The target was a tRNA methyltransferase from Bacillaceae, or possibly one domain of it: MGIFKQIVNNKINRMSVKELLKYSKKYDVSLTDTQAATLVNIMKEKKVDIFNVEERKELIKKIARVTDQQTARKINQLIQELIAK

The starting binder was a nanobody of 124 residues: EVQLLESGGGEVQPGGSLRLSCAASGFALDLLAMSWYRQAPGKQREWVSTIFGSSFIKYAESVKGRFTISRDNAKNTLYLQMSSLRAEDTAVYYCARVRPYDDEAYYTGENAVWGQGTLVTVKP

This is the structural model for those sequences.
């Protein structure tokens, strides 16, 4: 795995609740404090390689369960932009 | 809505210093690799420096020890502190949001998002 992919994965997997709320506001994604805390706990339970399609799809499903389909779609679009070649 | 806006260019004597700024909007600057490039009149655009994450920082050999890249995540702003400036540093300086890569080619300009540039002139 290249160093850029490692940096991205490390950032995503180690994101704090405070950081997640900051990024959600900057990208116009609505998350409650409770939703953000739940998502951070999910990331702590199992690290995700967001460049792996299967792992990313599983993460998006979990995000949809914690929030809703529309929010999960927005987050998926942002992740796709983050990892685009 | 994604924009990069450079500032801080100007005229300076040899041996002088300038600090360039690059204000980013529409994305979080600290989630991506950020670079400075420069282009002197009649020359190809050349890579100057890249910062990514908390500790990945690289410089072109021609500027090592004289230039320092940094960022302020709260202000979503990238900086280039330039010291010991020389006539050959005269160029338009661009900040860029660059793509993550698997290899050491992570500082090419391919498919980067570019600012408009800021002119630095070092008097002969």
């Amino acid at each position: 795995m290249g160093i850029f992919k490692q940096i991205v994965n490390n950032k995503i997997n180690r994101m704090s609740v405070k950081e997640l709320l900051k990024y959600s506001k900057k990208y116009d994604v609505s998350l409650t404090d409770t939703q953000a805390a739940t998502l951070v706990n999910i990331m702590k339970e199992k690290k995700v390689d967001i460049f792996n399609v299967e792992e990313r799809k599983e993460l998006i499903k979990k995000i949809a369960r914690v929030t809703d389909q529309q929010t999960a779609r927005k987050i998926n679009q942002l992740i796709q932009e983050l990892i685009a070649k | 809505e994604v924009q990069l806006l450079e500032s801080g260019g100007g005229e300076v004597q040899p041996g002088g210093s300038l600090r360039l700024s690059c204000a980013a909007s529409g994305f979080a600057l600290d989630l991506l690799a950020m670079s400075w490039y420069r282009q002197a009149p009649g020359k190809q655009r050349e890579w100057v420096s890249t910062i990514f994450g908390s500790s990945f920082i690289k410089y072109a050999e021609s500027v090592k020890g004289r230039f320092t890249i940094s960022r302020d995540n709260a202000k979503n702003t990238l900086y280039l502190q330039m010291s010991s400036l020389r006539a050959e540093d005269t160029a338009v300086y661009y900040c860029a949001r660059v793509r993550p890569y698997d290899d050491e080619a992570y500082y090419t300009g391919e498919n980067a998002v570019w600012g408009q540039g800021t002119l630095v002139t070092v008097k002969p």

The site was mostly helical. The target offered a hydrophobic patch at Ile3, Phe4, Ile7 and Val8, a group of lysines and tyrosines at Lys11, Lys22, Tyr23, Lys26 and Tyr27, and the end of its chain, from Glu81 to Lys85. The binder's CDR1 loop lay mainly against the lysines and tyrosines, CDR2 covered the hydrophobic patch, and CDR3 reached Phe4 and Lys85.

Residues are numbered sequentially along each chain, without an antibody numbering scheme. All structures and binding outcomes here were predicted by computer, not measured. Each round made replacements in the best design so far, the incumbent, and compared the result with it.

Round 1 paired L32F in CDR1 with D103E in CDR3. Leu32 had rested on the target's Leu82, while Asp103 had no lasting contact. With both replacements, the binder was predicted to bind more tightly, and it became the incumbent. Phe32 touched the target's Glu81 as well as Leu82, and Glu103 reached its Ile3. Extra reach may have helped at either position, but their contributions could not be separated.

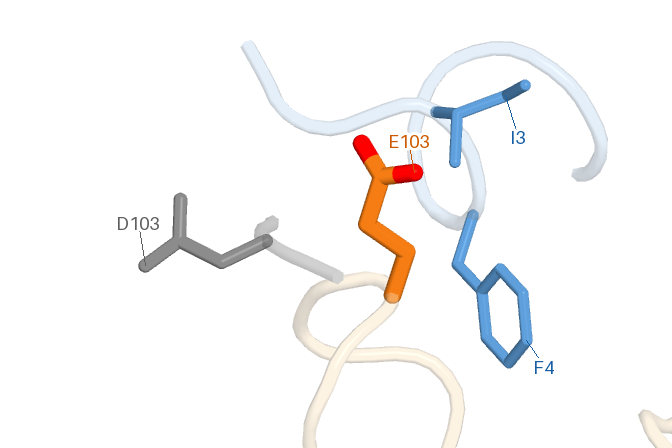
D103E beside target Ile3 and Phe4, with the old side chain gray, the new one orange and the target's residues blue. Throughout, dashed lines are the polar contacts of just the one model drawn; the description keeps to bonds found in a majority of the models.

Round 2 combined F52L in CDR2 with E103D. Phe52 had covered the target's Phe4, Ile7 and Val8, and Glu103 had touched its Ile3. The variant's predicted affinity came out far behind the incumbent's. No reliable bound structure emerged. Leucine may have filled the hydrophobic patch less well than an aromatic ring, though shortening residue 103 could also have mattered.

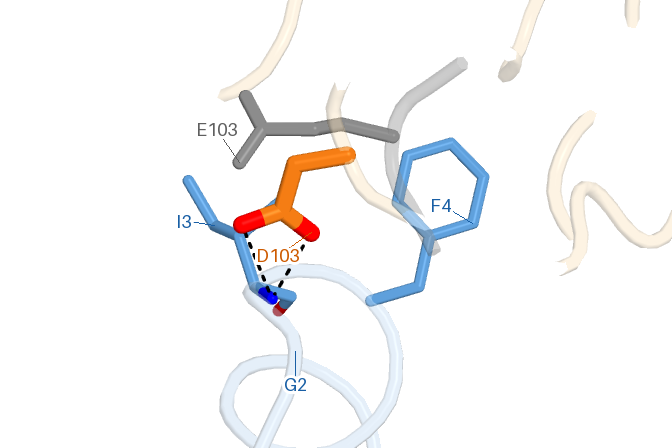
E103D beside target Gly2, Ile3 and Phe4.

Round 3 tried R99W in CDR3. Arg99 had lain against the target's Ala84 and Lys85, hydrogen bonding to the latter's backbone. In the model, the replacement rendered the binder less sticky. Trp99 kept both neighbors but bonded to the backbone of Ala84 instead, and the binder's Tyr101 also gained contact with Ala84. A rigid, bulky ring perhaps suited this chain end less than a flexible polar group.

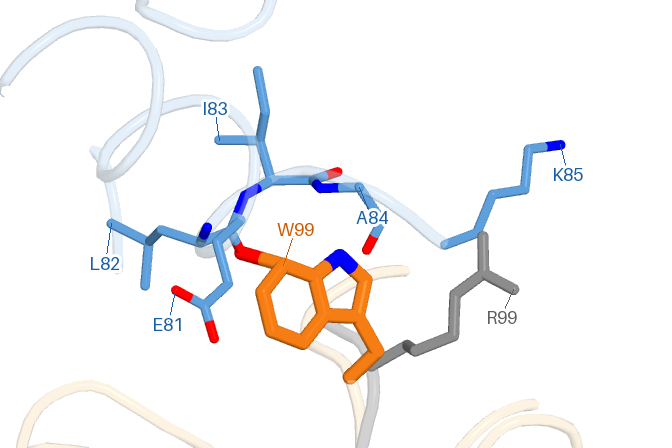
R99W with target residues Glu81 through Lys85.

Round 4 made Y106A in CDR3, where the tyrosine had leaned on the target's Phe4. The replacement improved predicted binding and was carried forward. Ala106 still touched Phe4, while the binder's Pro100 lost contact with that ring and its Arg99 lost the hydrogen bond to target Lys85. These contacts did not explain the gain, although a smaller side chain may have eased crowding.

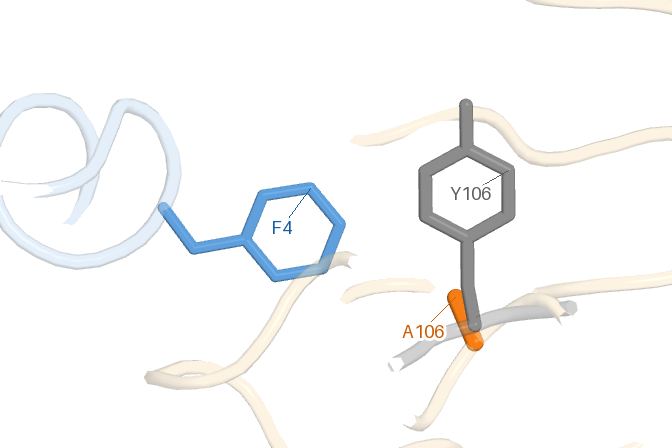
Y106A next to target Phe4.

Round 5 introduced D30P in CDR1. Asp30 had formed a salt bridge with the target's Lys22 and had both touched and hydrogen bonded to its Tyr23. As a result of the replacement, much predicted affinity was lost. The binder could not be placed with confidence. Proline lacks the carboxylate behind those polar bonds, and its ring may also have distorted the loop.

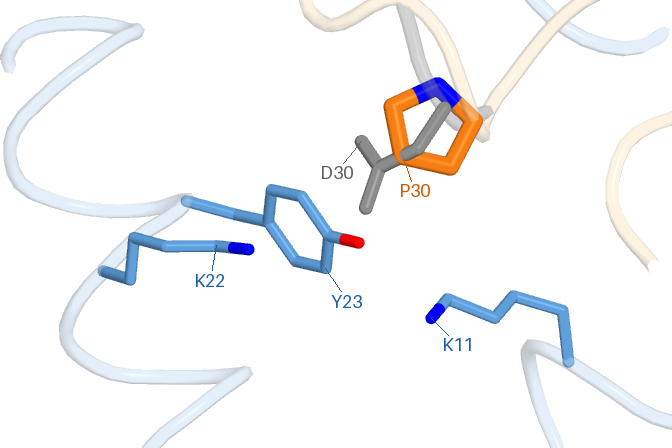
D30P with target Lys11, Lys22 and Tyr23.

Round 6 tested L31F, at a CDR1 leucine that had sat against the target's Lys11 and Tyr23. The calculation suggested poorer binding. Phe31 kept those partners and added target Met15 and Leu82, and the binder's Pro100 also reached Leu82. However, the salt bridge from binder Asp30 moved from Lys22 to Lys11. The larger ring may have disturbed its neighbor enough to outweigh the added contact.

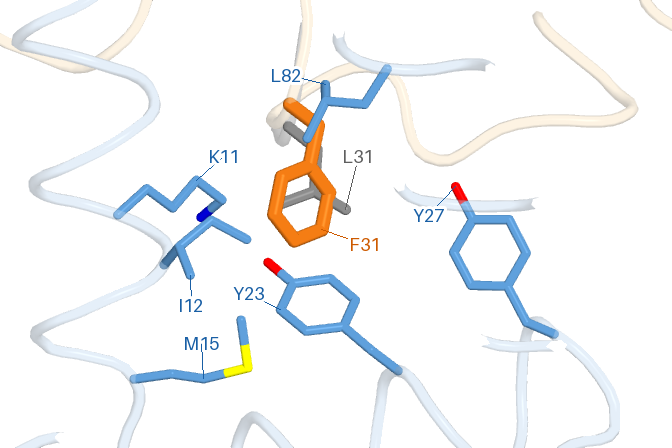
L31F among target Lys11, Ile12, Met15, Tyr23, Tyr27 and Leu82.

Round 7 made G53A in CDR2, where the glycine had only grazed the target's Ile7. With alanine there, the binder was predicted to bind far less tightly. No dependable complex was available to show why. There may have been no room for a methyl group, or the loop may have needed a backbone shape that only glycine adopts easily.

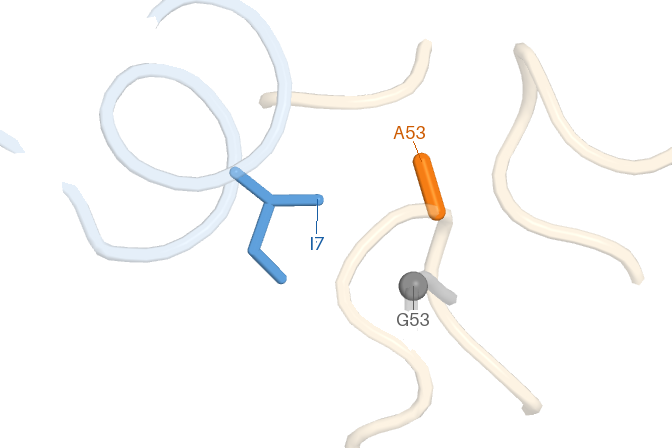
G53A next to target Ile7.

Round 8 tried F32P, replacing the CDR1 ring that had rested on the target's Leu82. Set against the incumbent, the variant fell far behind in computed affinity. Its position on the target was uncertain. Proline removes both the aromatic surface and the backbone amide hydrogen, so packing and loop shape could each have suffered.

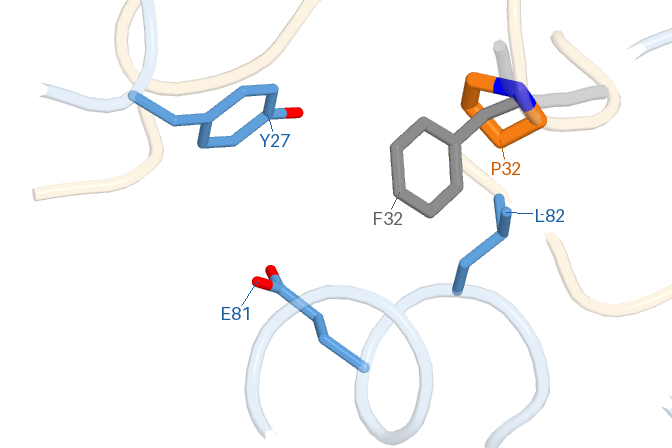
F32P with target Tyr27, Glu81 and Leu82.

Round 9 brought F52Y, adding a hydroxyl to the ring that had covered the target's Phe4, Ile7 and Val8. This left the modelled binder far less sticky. Tyr52 touched the same residues, so the contacts alone offered no explanation. A plausible cost was burying a polar group in a greasy patch with no hydrogen bonding partner.

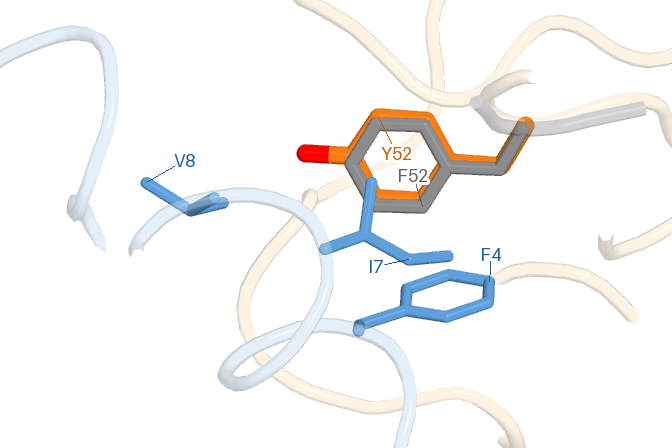
F52Y against target Phe4, Ile7 and Val8.

Round 10 joined F56Y in CDR2 to R99K in CDR3. Phe56 had lain over the target's Ile3, Phe4 and Ile7, and Arg99 against its Lys85. The pair was instructive because, though chemically conservative, it severely impaired predicted binding. No trustworthy arrangement of the complex resulted. Another hydroxyl on the hydrophobic patch was a possible cause, but the lysine could not be excluded.

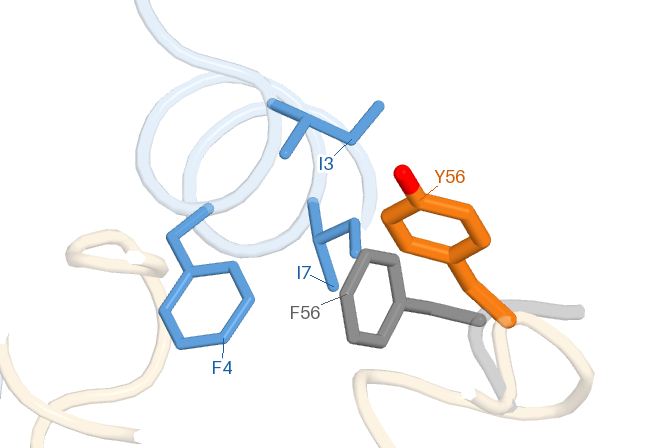
F56Y beside target Ile3, Phe4 and Ile7.

Round 11 placed R99Y and D102L together in CDR3. Arg99 had touched the target's Lys85, and Asp102 had just brushed its Phe4. As a result of these replacements, computed affinity dropped steeply. The model settled on no clear binding mode. A ring at position 99 may have fitted poorly, as tryptophan had seemed to, or losing the aspartate may have altered the loop.

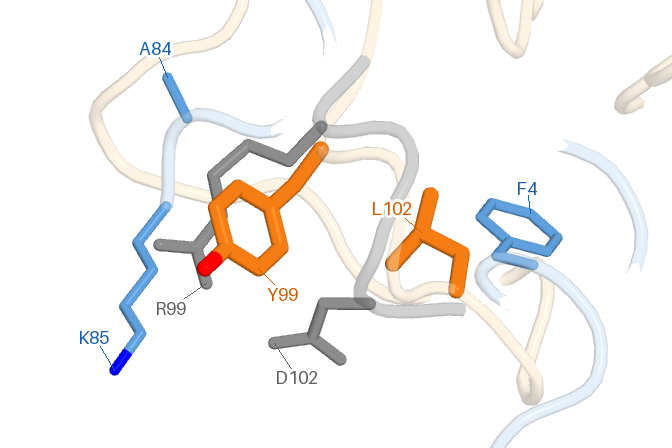
R99Y and D102L with target Phe4, Ala84 and Lys85.

Round 12 tested D30Q, at the aspartate that had bonded to the target's Lys22 and Tyr23. The prediction pointed to much poorer binding, and it gave no reliable view of the new contacts. Glutamine can hydrogen bond and does not constrain the backbone as proline does, but it is longer than aspartate and neutral. Together, the two variants suggested that this position needed a short, negatively charged side chain.

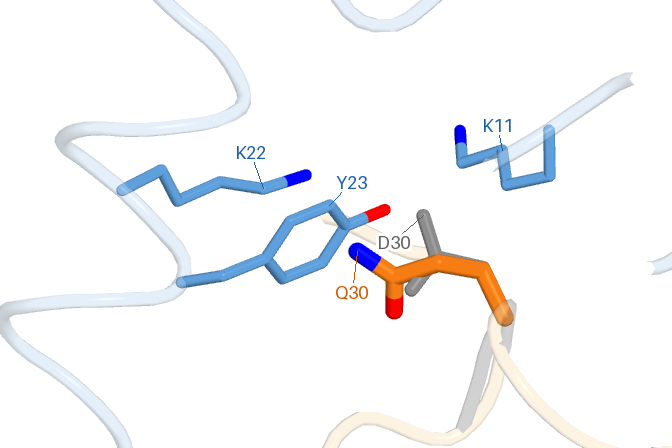
D30Q near target Lys11, Lys22 and Tyr23.

Round 13 made A28L in CDR1. Ala28 had nestled among the target's Tyr23, Lys26 and Tyr27, with its backbone hydrogen bonded to Tyr27. With leucine, the modelled binder appeared to hold the target far less tightly. Leu28 kept the same neighbors but lost the hydrogen bond, probably because its bulk pushed the backbone out of position.

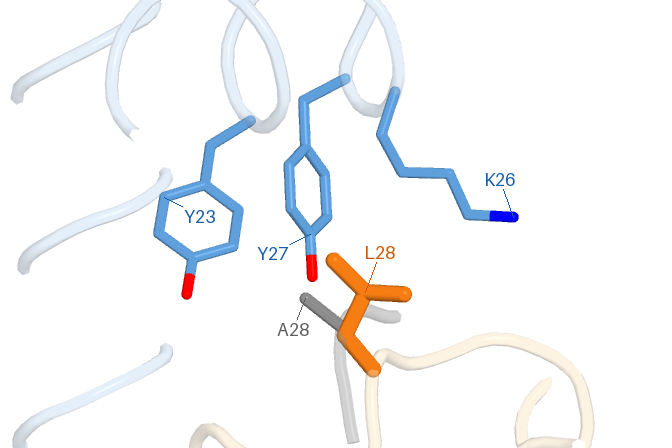
A28L among target Tyr23, Lys26 and Tyr27.

Round 14 combined Y101G and E103F in CDR3. In the incumbent, Tyr101 had spanned the target's Lys5, Phe51, Ala84 and Lys85, and Glu103 had touched its Phe4. The variant's expected affinity trailed the incumbent's by a wide margin. Its placement was too uncertain to assign contacts. Removing a ring that bridged distant parts of the target's sequence was plausibly costly, though neither replacement was tested alone.

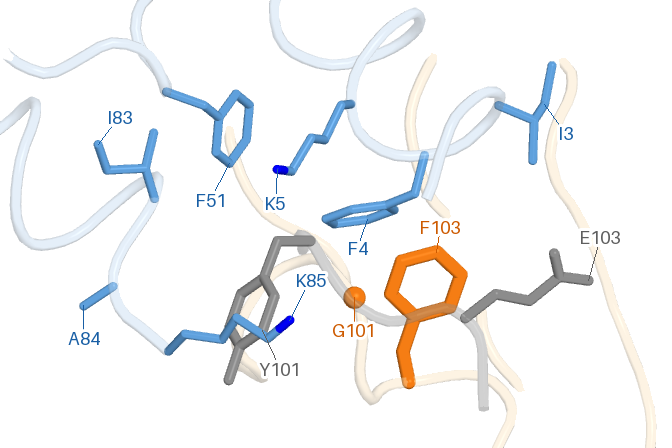
Y101G and E103F with target Ile3, Phe4, Lys5, Phe51 and Ile83 through Lys85.

Round 15 paired F56I in CDR2 with R97H in CDR3. Phe56 had covered the target's Ile3, Phe4 and Ile7, and Arg97 had formed a salt bridge with its Glu81. The pair made the binder much less sticky in the prediction. Ile56 reached only Ile7, and His97 made no consistent contact with the target. Reduced hydrophobic cover, the missing charge pair or both could have been responsible.

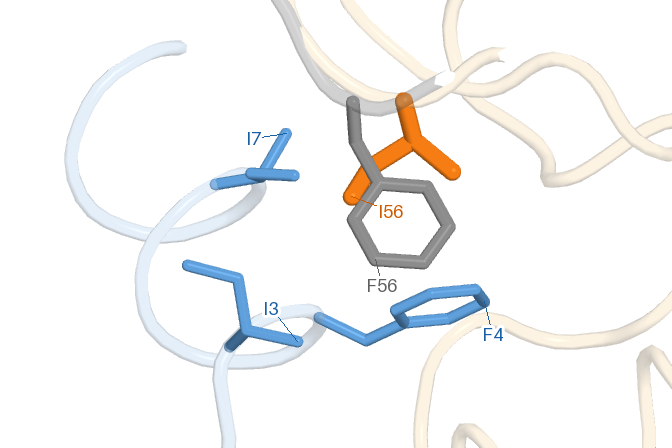
F56I against target Ile3, Phe4 and Ile7.

Round 16 tried R99Q, at the CDR3 arginine that had rested on the target's Lys85. The replacement improved computed binding, and the variant became the incumbent. Gln99 kept that contact and hydrogen bonded to the target's backbone at Glu81 and Ala84, while the binder's Pro100 gained contact with Leu82. A shorter, neutral amide probably matched those backbone groups better, and it may have avoided repulsion from Lys85.

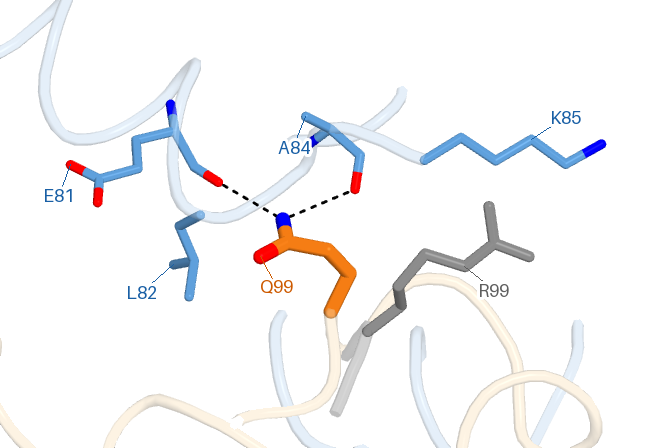
R99Q with target Glu81, Leu82, Ala84 and Lys85.

Round 17 introduced L31E, where the leucine had lain against the target's Lys11 and Tyr23. As a result, a large loss of affinity was predicted. No convincing bound structure was found. Although a nearby lysine might seem to invite an acid, leucine had probably been using the lysine's hydrocarbon stem and the tyrosine ring, surfaces that suit a carboxylate poorly.

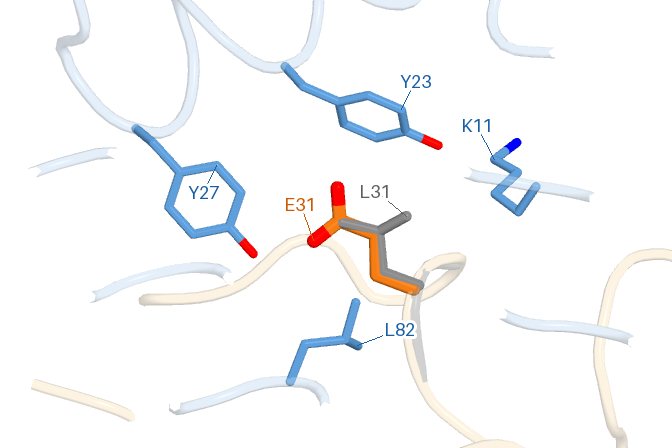
L31E among target Lys11, Tyr23, Tyr27 and Leu82.

Round 18 made A28G, removing the methyl group that had sat among the target's Tyr23, Lys26 and Tyr27. The calculation suggested far poorer binding. Gly28 kept the backbone hydrogen bond to Tyr27 but lost the packing. The binder's Leu31 now touched Tyr27, while its Asp30 lost the salt bridge to target Lys22. Taken with A28L, this implied that alanine was large enough to fill the space yet small enough to preserve the backbone bond.

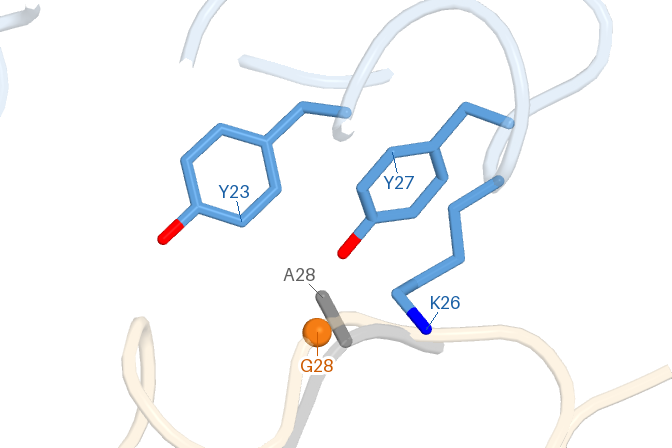
A28G beside target Tyr23, Lys26 and Tyr27.

The best design overall was the incumbent from round 16, carrying L32F, R99Q, D103E and Y106A: EVQLLESGGGEVQPGGSLRLSCAASGFALDLFAMSWYRQAPGKQREWVSTIFGSSFIKYAESVKGRFTISRDNAKNTLYLQMSSLRAEDTAVYYCARVQPYDEEAAYTGENAVWGQGTLVTVKP

It was predicted to bind far better than the starting nanobody, and its interface was modelled with confidence.

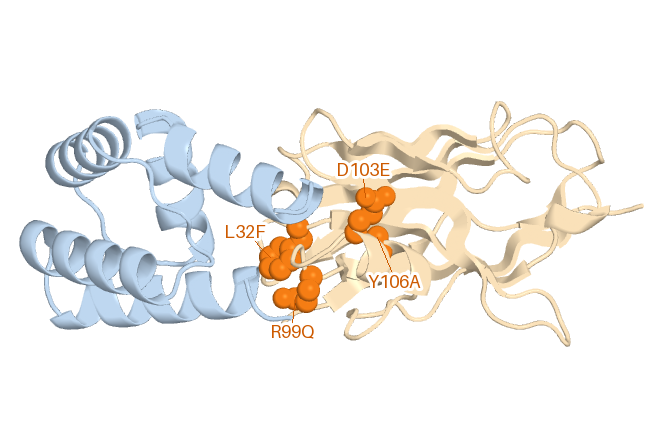
The whole final complex, with the target pale blue, the binder pale orange and the side chains that differ from the start as orange spheres.

Against the target's hydrophobic patch, the predictions favored plain aromatic rings at binder positions 52 and 56, with glycine at 53. The evidence was firmer for Phe52, since Phe56 was only ever replaced alongside another residue. In CDR1, they favored a close match of size and charge: alanine at 28 among the target's tyrosines, aspartate at 30 facing its Lys22, and leucine at 31. Phe32, on the target's Leu82, was favored jointly with Glu103.

In CDR3, the predictions favored a neutral amide at 99 to bond with the backbone near the target's chain end, and a small side chain at 106 beside its Phe4. The best design also kept Arg97 paired with target Glu81 and the broad contact of Tyr101, though neither was tested alone. The predictions weighed against prolines at 30 and 32, polar groups on hydrophobic contacts, extra bulk at 28, 31, 53 or 99, and any change that cost Asp30 its salt bridge to the target's Lys22.